Binder designs against a Kribbella GNAT family N-acetyltransferase

The target was a GNAT family N-acetyltransferase from Kribbella, possibly a single domain of it.

Target sequence: MTTPSTTPSTTPSTTPPTTPTVTLRPMTVTEFEAWKHRNAESFAAGMGPARGLGPEEAIEVAHREVDKLLPDGRDTDQHVIWTACDGDEPVGSLWITTKPRIPFVYGLEVDEQHRGKGYGRSIMLAGEEKCRRLGHRYLDLNVFGNNTTAINLYRSLGYTVTSQQMRKVL

The site comprised helical stretches around target Phe43, Glu65 and Tyr154, strands including Trp95 and Phe104 to Val110, and loops carrying Arg101, Phe144 and Gln165. The binder was an 80-residue minibinder.

Starting sequence: SSERFAELLRRVSRDDISEEEYAASLDEMARLWENGELDDEQTAQFFNAARRFEAEYGENAAKSETLSLFLFFLYFFHPI

Here is the predicted structure of the unmutated complex.
């Protein structure tokens, strides 16, 4: 009796989604207006409760804060706001300020229908290369401790903690 | 500007600082940061002071018109 051959031992090893190549381009006016609205809503959702504001007041504050940061909209100097594309398909956005000595990521977004496919990584790699070509040696960002998906992404890209605020419930 | 930052840091470290003086000091720190005048340690100190301000006054700052652009970056959302 010969041994059965057997099972190939492979479960199909679905690797994690590969890191697709994306390109970064300036936003169109239409993209910028939609993006600005989404950012104000996201900011208000986090900031409003933290500051004891109702939802309507939080939205109004959020819009004023974005307008102060971007007084010339998408043309504001030392703010670079990109649409990220896979080929011709927009998949997300990246907002970096170069005003400080070390450039700072203000926002990274993957469009909802494109999430979970490695685009967040691709966008950050593209943004890092843009900054590297401009001669920057560092890129900084801030992320809330409850955003474990973003924290895991940034750690996998080699970001390390420069400072940390911590809280204990007593 | 290193001396100026050190003075601002001392101000925000006082137990008796008013909300108004704290916000004004953070606004000035934010301008130093935007102008590229802070080193890495000073930048971390500025961000920590901004986080402390938000934690202390954010929930209670019902009419704080001095919440400035520098606090905005603490709330950026990273949907990925």
């Amino acid at each position: 009796m010969t041994t059965p051959s057997t099972t190939p031992s492979t479960t199909p090893s679905t690797t994690p989604p590969t890191t697709p190549t994306v390109t970064l381009r300036p936003m169109t006016v239409t993209e910028f207006e939609a993006w600005k609205h989404r950012n104000a809503e996201s900011f208000a959702a986090g900031m409003g409760p933290a500051r004891g504001l109702g939802p309507e007041e939080a939205i109004e504050v959020a819009h004023r804060e974005v307008d102060k940061l971007l007084p010339d909209g998408r043309d504001t100097d030392q703010h670079v706001i990109w649409t990220a594309c896979d080929g011709d398909e927009p998949v997300g956005s990246l907002w970096i300020t170069t005003k400080p000595r070390i450039p700072f990521v203000y926002g990274l977004e993957v469009d909802e229908q494109h999430r979970g496919k490695g685009y967040g990584r691709s966008i950050m790699l593209a943004g890092e290369e843009k900054c590297r070509r401009l001669g920057h040696r560092y890129l900084d960002l801030n992320v809330f401790g409850n955003n474990t998906t973003a924290i895991n992404l940034y750690r996998s890209l080699g970001y390390t903690v420069t400072s940390q605020q911590m809280r204990k419930v007593l | 500007s290193s001396e100026r930052f050190a003075e601002l840091l001392r101000r925000v470290s006082r137990d008796d600082i008013s909300e108004e003086e704290y916000a004004a000091s953070l606004d000035e720190m934010a301008r130093l940061w935007e102008n590229g005048e802070l080193d890495d340690e000073q930048t971390a100190q500025f961000f920590n002071a901004a986080r402390r301000f938000e934690a202390e006054y954010g929930e209670n700052a019902a009419k704080s018109e001095t919440l400035s652009l520098f606090l905005f970056f603490l709330y950026f959302f990273h949907p990925i």

All structures were computed, and changes in binding reflect how a prediction model rated each interface, not measurements. Swaps always refer to the binder. Each design was built on, and compared with, the best design so far, and its swaps were dropped unless noted.

1. The starting design had no reliable pose, so no contacts could be assigned when W33V (helix 2), L38D and I80Y (both in loops) were made. Predicted binding was reduced. The pose stayed uncertain, leaving the loss unexplained.

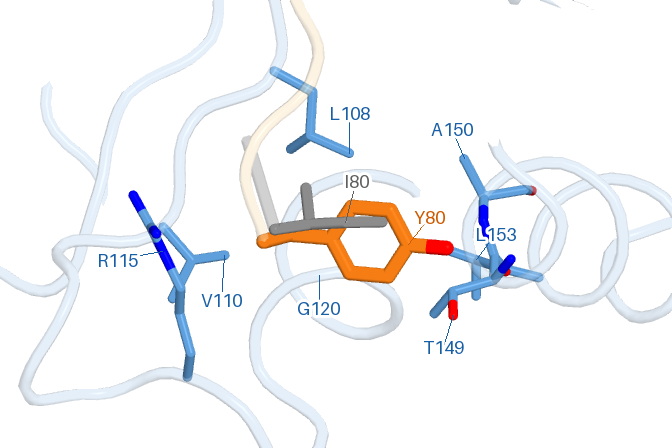
Swap I80Y near target Leu108, Val110 and Leu153, with the old side chain gray, the new one orange and target residues blue. Each close-up shows one of several predicted models, with close polar atoms joined by dashes; a bond that most other predictions lack is treated as absent in the text.

2. F47E in helix 3, with L69K and Y75K in helix 4, put charges in place of hydrophobic residues that had no known partners. This design scored below the start. It too lacked a dependable pose, although removing potential binding surface may have hurt.

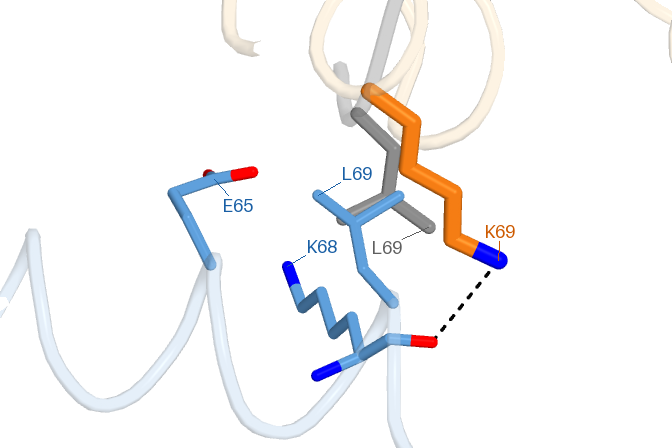
Swap L69K near target Glu65, Lys68 and Leu69.

3. The loop swap E59V accompanied L69Q and L74A in helix 4, again with no established contacts. Predicted binding was essentially unchanged. Binder Gln69 grazed target Glu65, Lys68 and Leu69, Ala74 grazed target Asn142, and Val59 found no lasting partner, probably too little contact to matter.

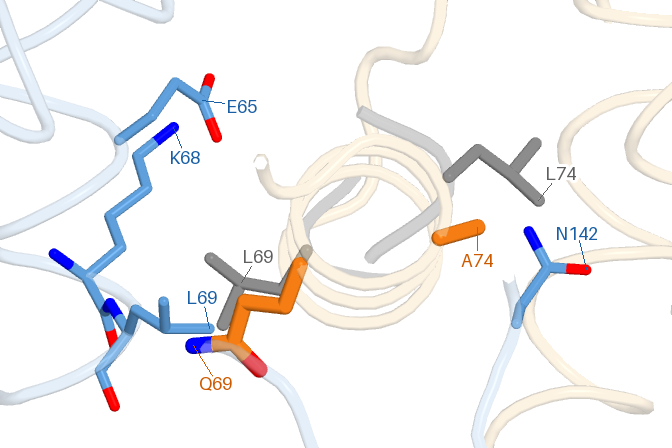
Swaps L69Q and L74A near target Glu65, Lys68, Leu69 and Asn142.

4. A44G (helix 3), E65P (helix 4) and H78Q (C-terminal loop) also replaced residues without assignable contacts. The design scored above the start and became the best design so far. Binder Gln78 hydrogen-bonded to target Tyr154 and the Asn142 backbone, while Gly44 and Pro65 touched the target only lightly. The glutamine may have anchored the tail, or the proline favored the start of helix 4, but neither was tested alone.

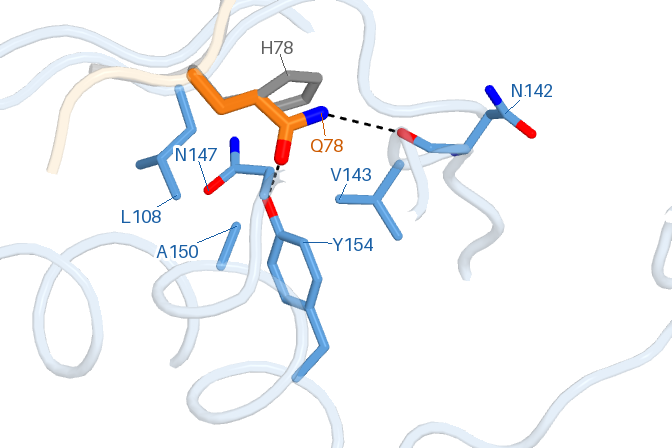
Swap H78Q near target Asn142 and Tyr154.

5. D40W, L69I and F72Q came next. In helix 3, binder Asp40 had formed a salt bridge with target Arg101. In helix 4, Leu69 had lain against target Phe43, Glu65 and Val66, and Phe72 against target Ser42 and Phe43. A weaker binder was predicted. The pose became uncertain again, plausibly because a charge pair and hydrophobic packing were disturbed together.

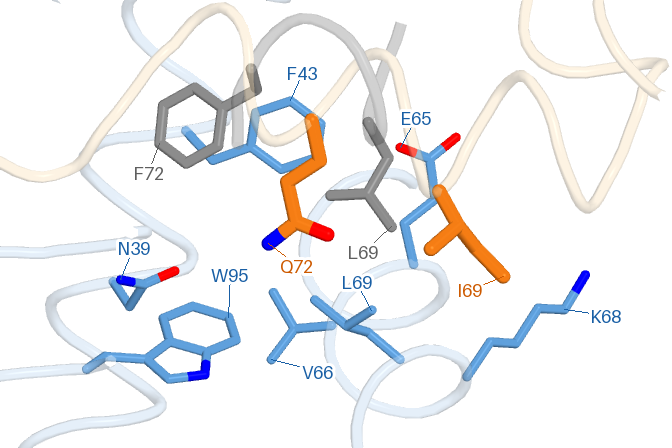
Swaps F72Q and L69I near target Phe43, Glu65 and Val66.

6. S68A and F73L altered helix 4, and P79K the tail. Binder Ser68 had hydrogen-bonded to target Arg51, Phe73 had contacted target Asn39, Val66, Leu69 and Trp95, and Pro79 had made a backbone hydrogen bond with target Val110. Predicted binding improved greatly, and all three swaps were kept. Ala68 now met target Phe43, Leu73 met target Trp95 and Tyr106, and the Lys79 backbone paired with both Leu108 and Val110 of the target. Unlike proline, lysine has a backbone NH, which may have helped the tail pair with this strand.

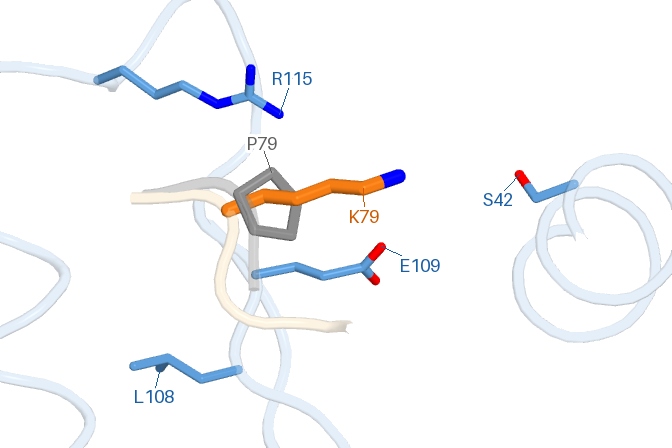
Swap P79K near target Leu108, Glu109 and Arg115.

7. E34M changed a helix 2 residue that had brushed target Lys99 and Tyr106, and I80L changed the terminal residue, which had rested on target Leu108, Val110, Gly120 and Ala150. The design scored far below the best design so far. Met34 packed against target Lys99 and Tyr106, while Leu80 kept some hydrophobic contacts but lost target Val110 and Gly120. A poorer terminal fit or the missing negative charge could have been responsible.

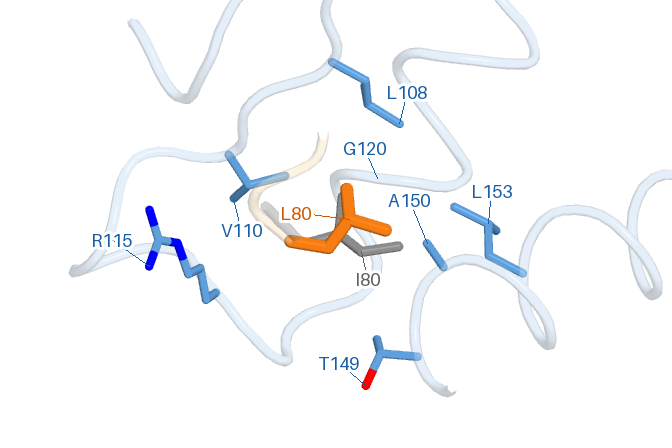
Swap I80L near target Leu108, Val110 and Ala150.

8. F77N alone replaced a tail phenylalanine that had leaned on target Gly107. The result was expected to be a stronger binder and was carried forward. Asn77 retained that contact, hydrogen-bonded to target Asn39 and the Tyr106 backbone, and paired its own backbone with target Leu108. A small amide apparently satisfied polar groups along the strand that a phenyl ring could not.

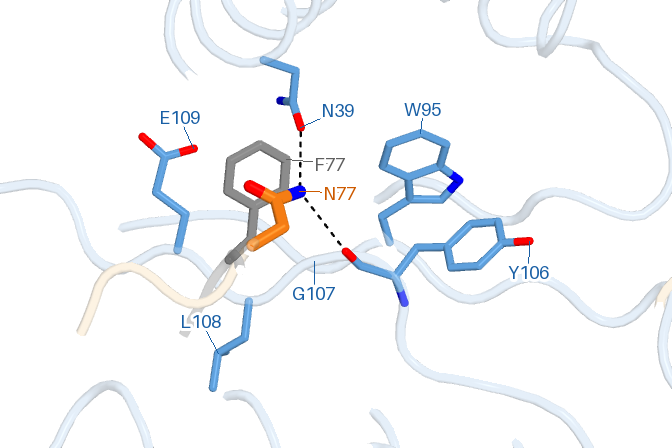
Swap F77N near target Asn39, Tyr106, Gly107 and Leu108.

9. The loop swap D39N joined L69H and F70Y in helix 4. Binder Leu69 had packed against target Phe43, Glu65, Val66 and Leu69, whereas Asp39 and Phe70 had only skimmed target Arg101 and Tyr106, respectively. Predicted binding fell sharply. His69 retained only target Leu69, Tyr70 had no stable contact, and Asn39 stayed marginal. The more polar histidine probably suited this largely hydrophobic patch poorly.

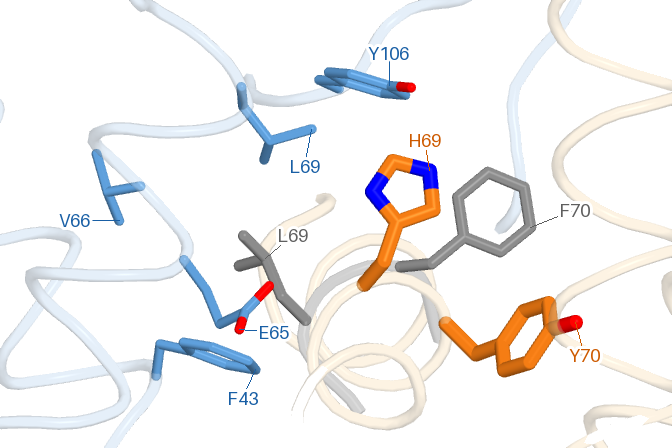
Swaps L69H and F70Y near target Phe43, Val66, Leu69 and Tyr106.

10. E34F was combined with F70Y. Binder Glu34 had lain against target Lys99, and Phe70 at the edge of target Tyr106. A much weaker binder was predicted. No reliable pose remained to explain why, and because F70Y also appeared in design 9, either swap was suspect.

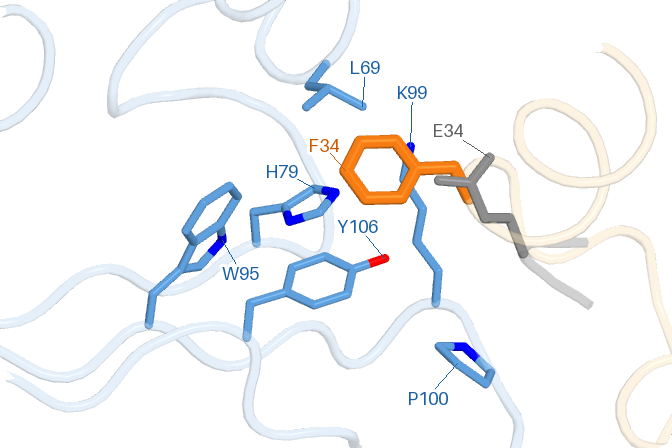
Swap E34F near target Lys99, Pro100 and Tyr106.

11. E34N, A62V and Q78T were made together. Binder Glu34 had contacted target Lys99, the loop residue Ala62 had made a backbone hydrogen bond to target Arg51, and Gln78 had bonded to the target Asn142 backbone. The design scored far lower. Asn34 and Val62 made only glancing contacts, and Thr78 traded Asn142 for bonds to target Asn147 and Tyr154. Binder residues 74 to 76 also lost packing, suggesting that the end of helix 4 had loosened.

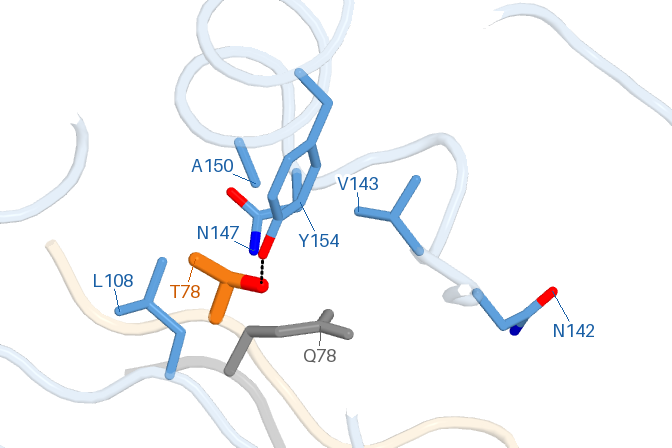
Swap Q78T near target Asn142, Asn147 and Tyr154.

12. S64Q changed a loop serine just touching target Arg51, and L74H changed a helix 4 leucine seated on target Phe104. Predicted binding was greatly reduced. The pose shifted, with Gln64 against target Arg51 and His74 lacking a steady partner. Loss of the hydrophobic contact with Phe104 was a plausible cause.

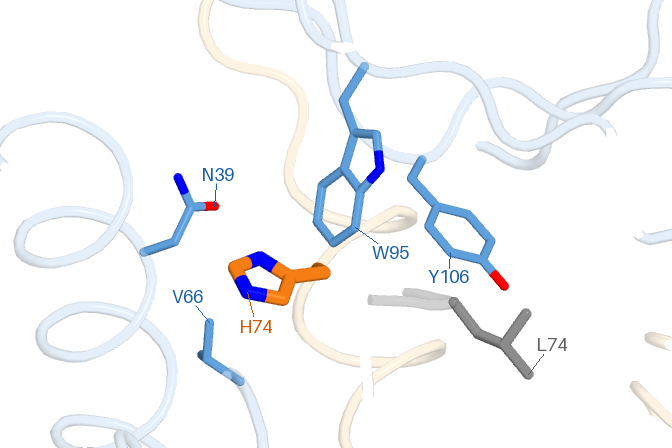
Swap L74H, with the old binder overlaid on the new pose, near target Asn39, Val66, Trp95 and Tyr106.

13. R51Q (helix 3), F76Y (helix 4) and N77F were combined. Binder Arg51 had packed against target Phe144 and Gln165, Phe76 against target Phe144, and Asn77 had bonded to target Asn39, Tyr106 and Leu108. The design scored below the best design so far. Gln51 and Tyr76 made only light contacts. Phe77 touched more residues and kept the backbone pairing, but that apparently did not offset the lost side-chain hydrogen bonds.

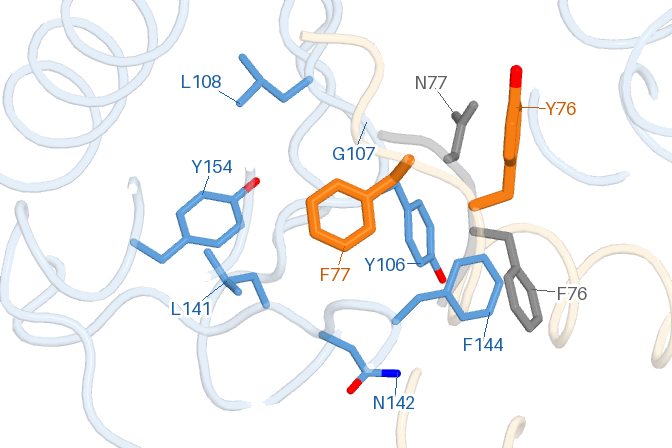
Swaps N77F and F76Y near target Tyr106, Gly107, Leu108 and Phe144.

14. E54F (helix 3), Y75F (helix 4) and I80V followed. Binder Glu54 had grazed target Phe144, Tyr75 had covered target Asn142 and Phe144, and Ile80 had reached target Leu108, Val110, Thr149, Ala150 and Leu153. Predicted binding was about the same. Phe54 packed against target Phe144, Phe75 preserved the tyrosine's contacts, and the shorter Val80 reached only target Leu108 and Val110. Gains and losses may have cancelled.

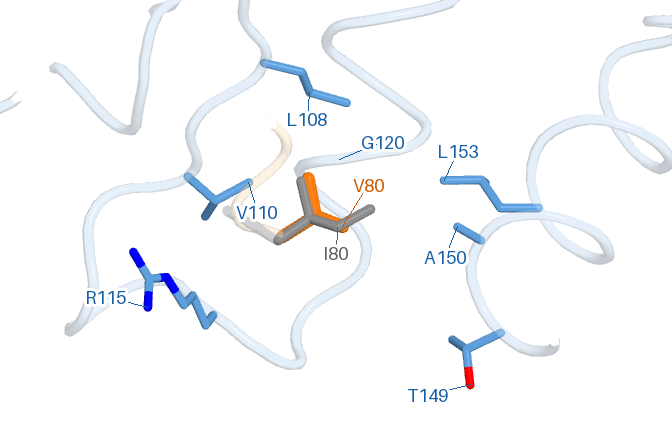
Swap I80V near target Leu108, Val110, Ala150 and Leu153.

15. R51Q and F76Y were repeated without N77F, replacing residues that had lain against target Phe144 and, for binder Arg51, target Gln165. Predicted binding improved, and both swaps were retained. The new residues preserved those contacts, and neighboring binder Arg52 gained a backbone hydrogen bond to target Gln165, perhaps because the shorter glutamine let helix 3 settle closer. The comparison also identified N77F as the liability in design 13.

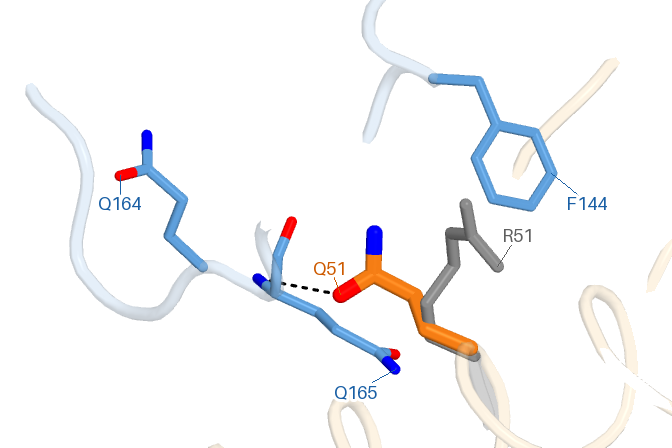
Swap R51Q near target Phe144, Gln164 and Gln165.

16. T66N, L69Q and F72M all lay in helix 4. Binder Thr66 had hydrogen-bonded to target Glu65 and Lys68, while Leu69 and Phe72 had both contacted target Phe43. The design was expected to be a far weaker binder. Asn66 had no persistent partner, Gln69 kept only target Leu69, and Met72 lay against target Phe43 and Val66. Lost hydrogen bonds and thinner packing probably both contributed. L69Q had been tolerated in design 3, but on a parent with no settled pose.

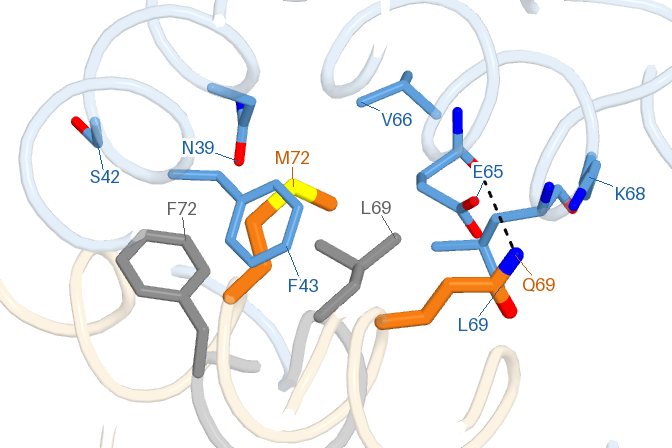
Swaps L69Q and F72M near target Phe43, Glu65, Val66 and Lys68.

17. L73F alone restored the original helix 4 residue where leucine had contacted target Trp95 and Tyr106. Predicted binding was reduced. Phe73 kept both partners and added target Asn39 and Leu69, so lost contacts did not explain the result. The larger ring may have crowded the site.

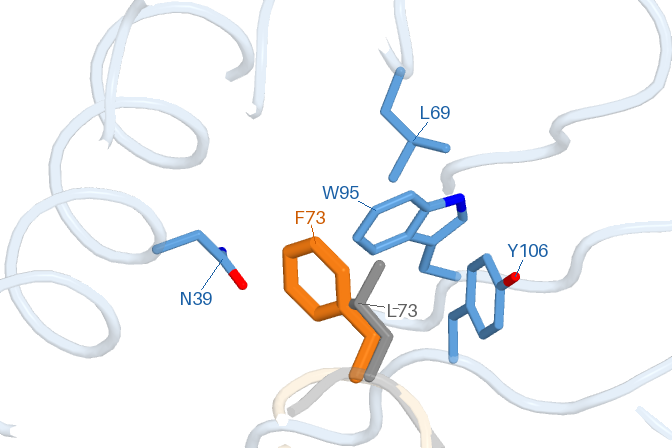
Swap L73F near target Asn39, Leu69, Trp95 and Tyr106.

18. F47E alone replaced a helix 3 ring that had rested on target Phe104 and Asn142. The design scored below the best design so far. Glu47 hydrogen-bonded to target Ser163 instead, apparently a poor exchange for aromatic packing.

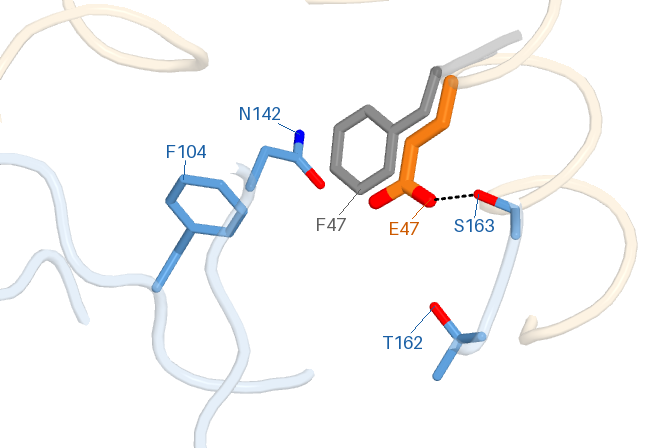
Swap F47E near target Phe104, Asn142 and Ser163.

Design 15 was the best overall, scoring far above the start with a confidently predicted interface. It carried A44G, R51Q, E65P, S68A, F73L, F76Y, N77 in place of Phe77, H78Q and P79K.

Final sequence: SSERFAELLRRVSRDDISEEEYAASLDEMARLWENGELDDEQTGQFFNAAQRFEAEYGENAAKSPTLALFLFLLYYNQKI

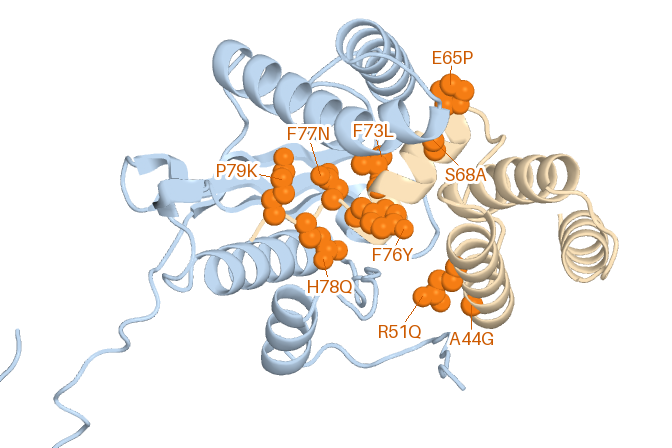
The final complex, with the target pale blue, the binder pale orange and side chains that differ from the start as orange spheres.

The predictions favored a binder that covers the target's aromatic residues with helices and pairs its tail with the Tyr106 to Val110 strand. Single swaps gave the clearest evidence, favoring a small hydrogen-bonding amide at binder position 77, leucine over phenylalanine at 73, and an aromatic ring over glutamate at 47.

Combined swaps suggested keeping hydrophobic Leu69 and Phe72 against target Phe43, Leu74 against target Phe104, aromatic residues at 75 and 76 against target Phe144, and Ile80 beside target Leu108 and Val110. They also favored a backbone NH at 79 and the polar contacts of binder Asp40, Thr66 and Gln78. The predictions argued against polar residues on the hydrophobic patches, extra bulk at 73 or 77 and, less certainly, F70Y or replacing binder Glu34.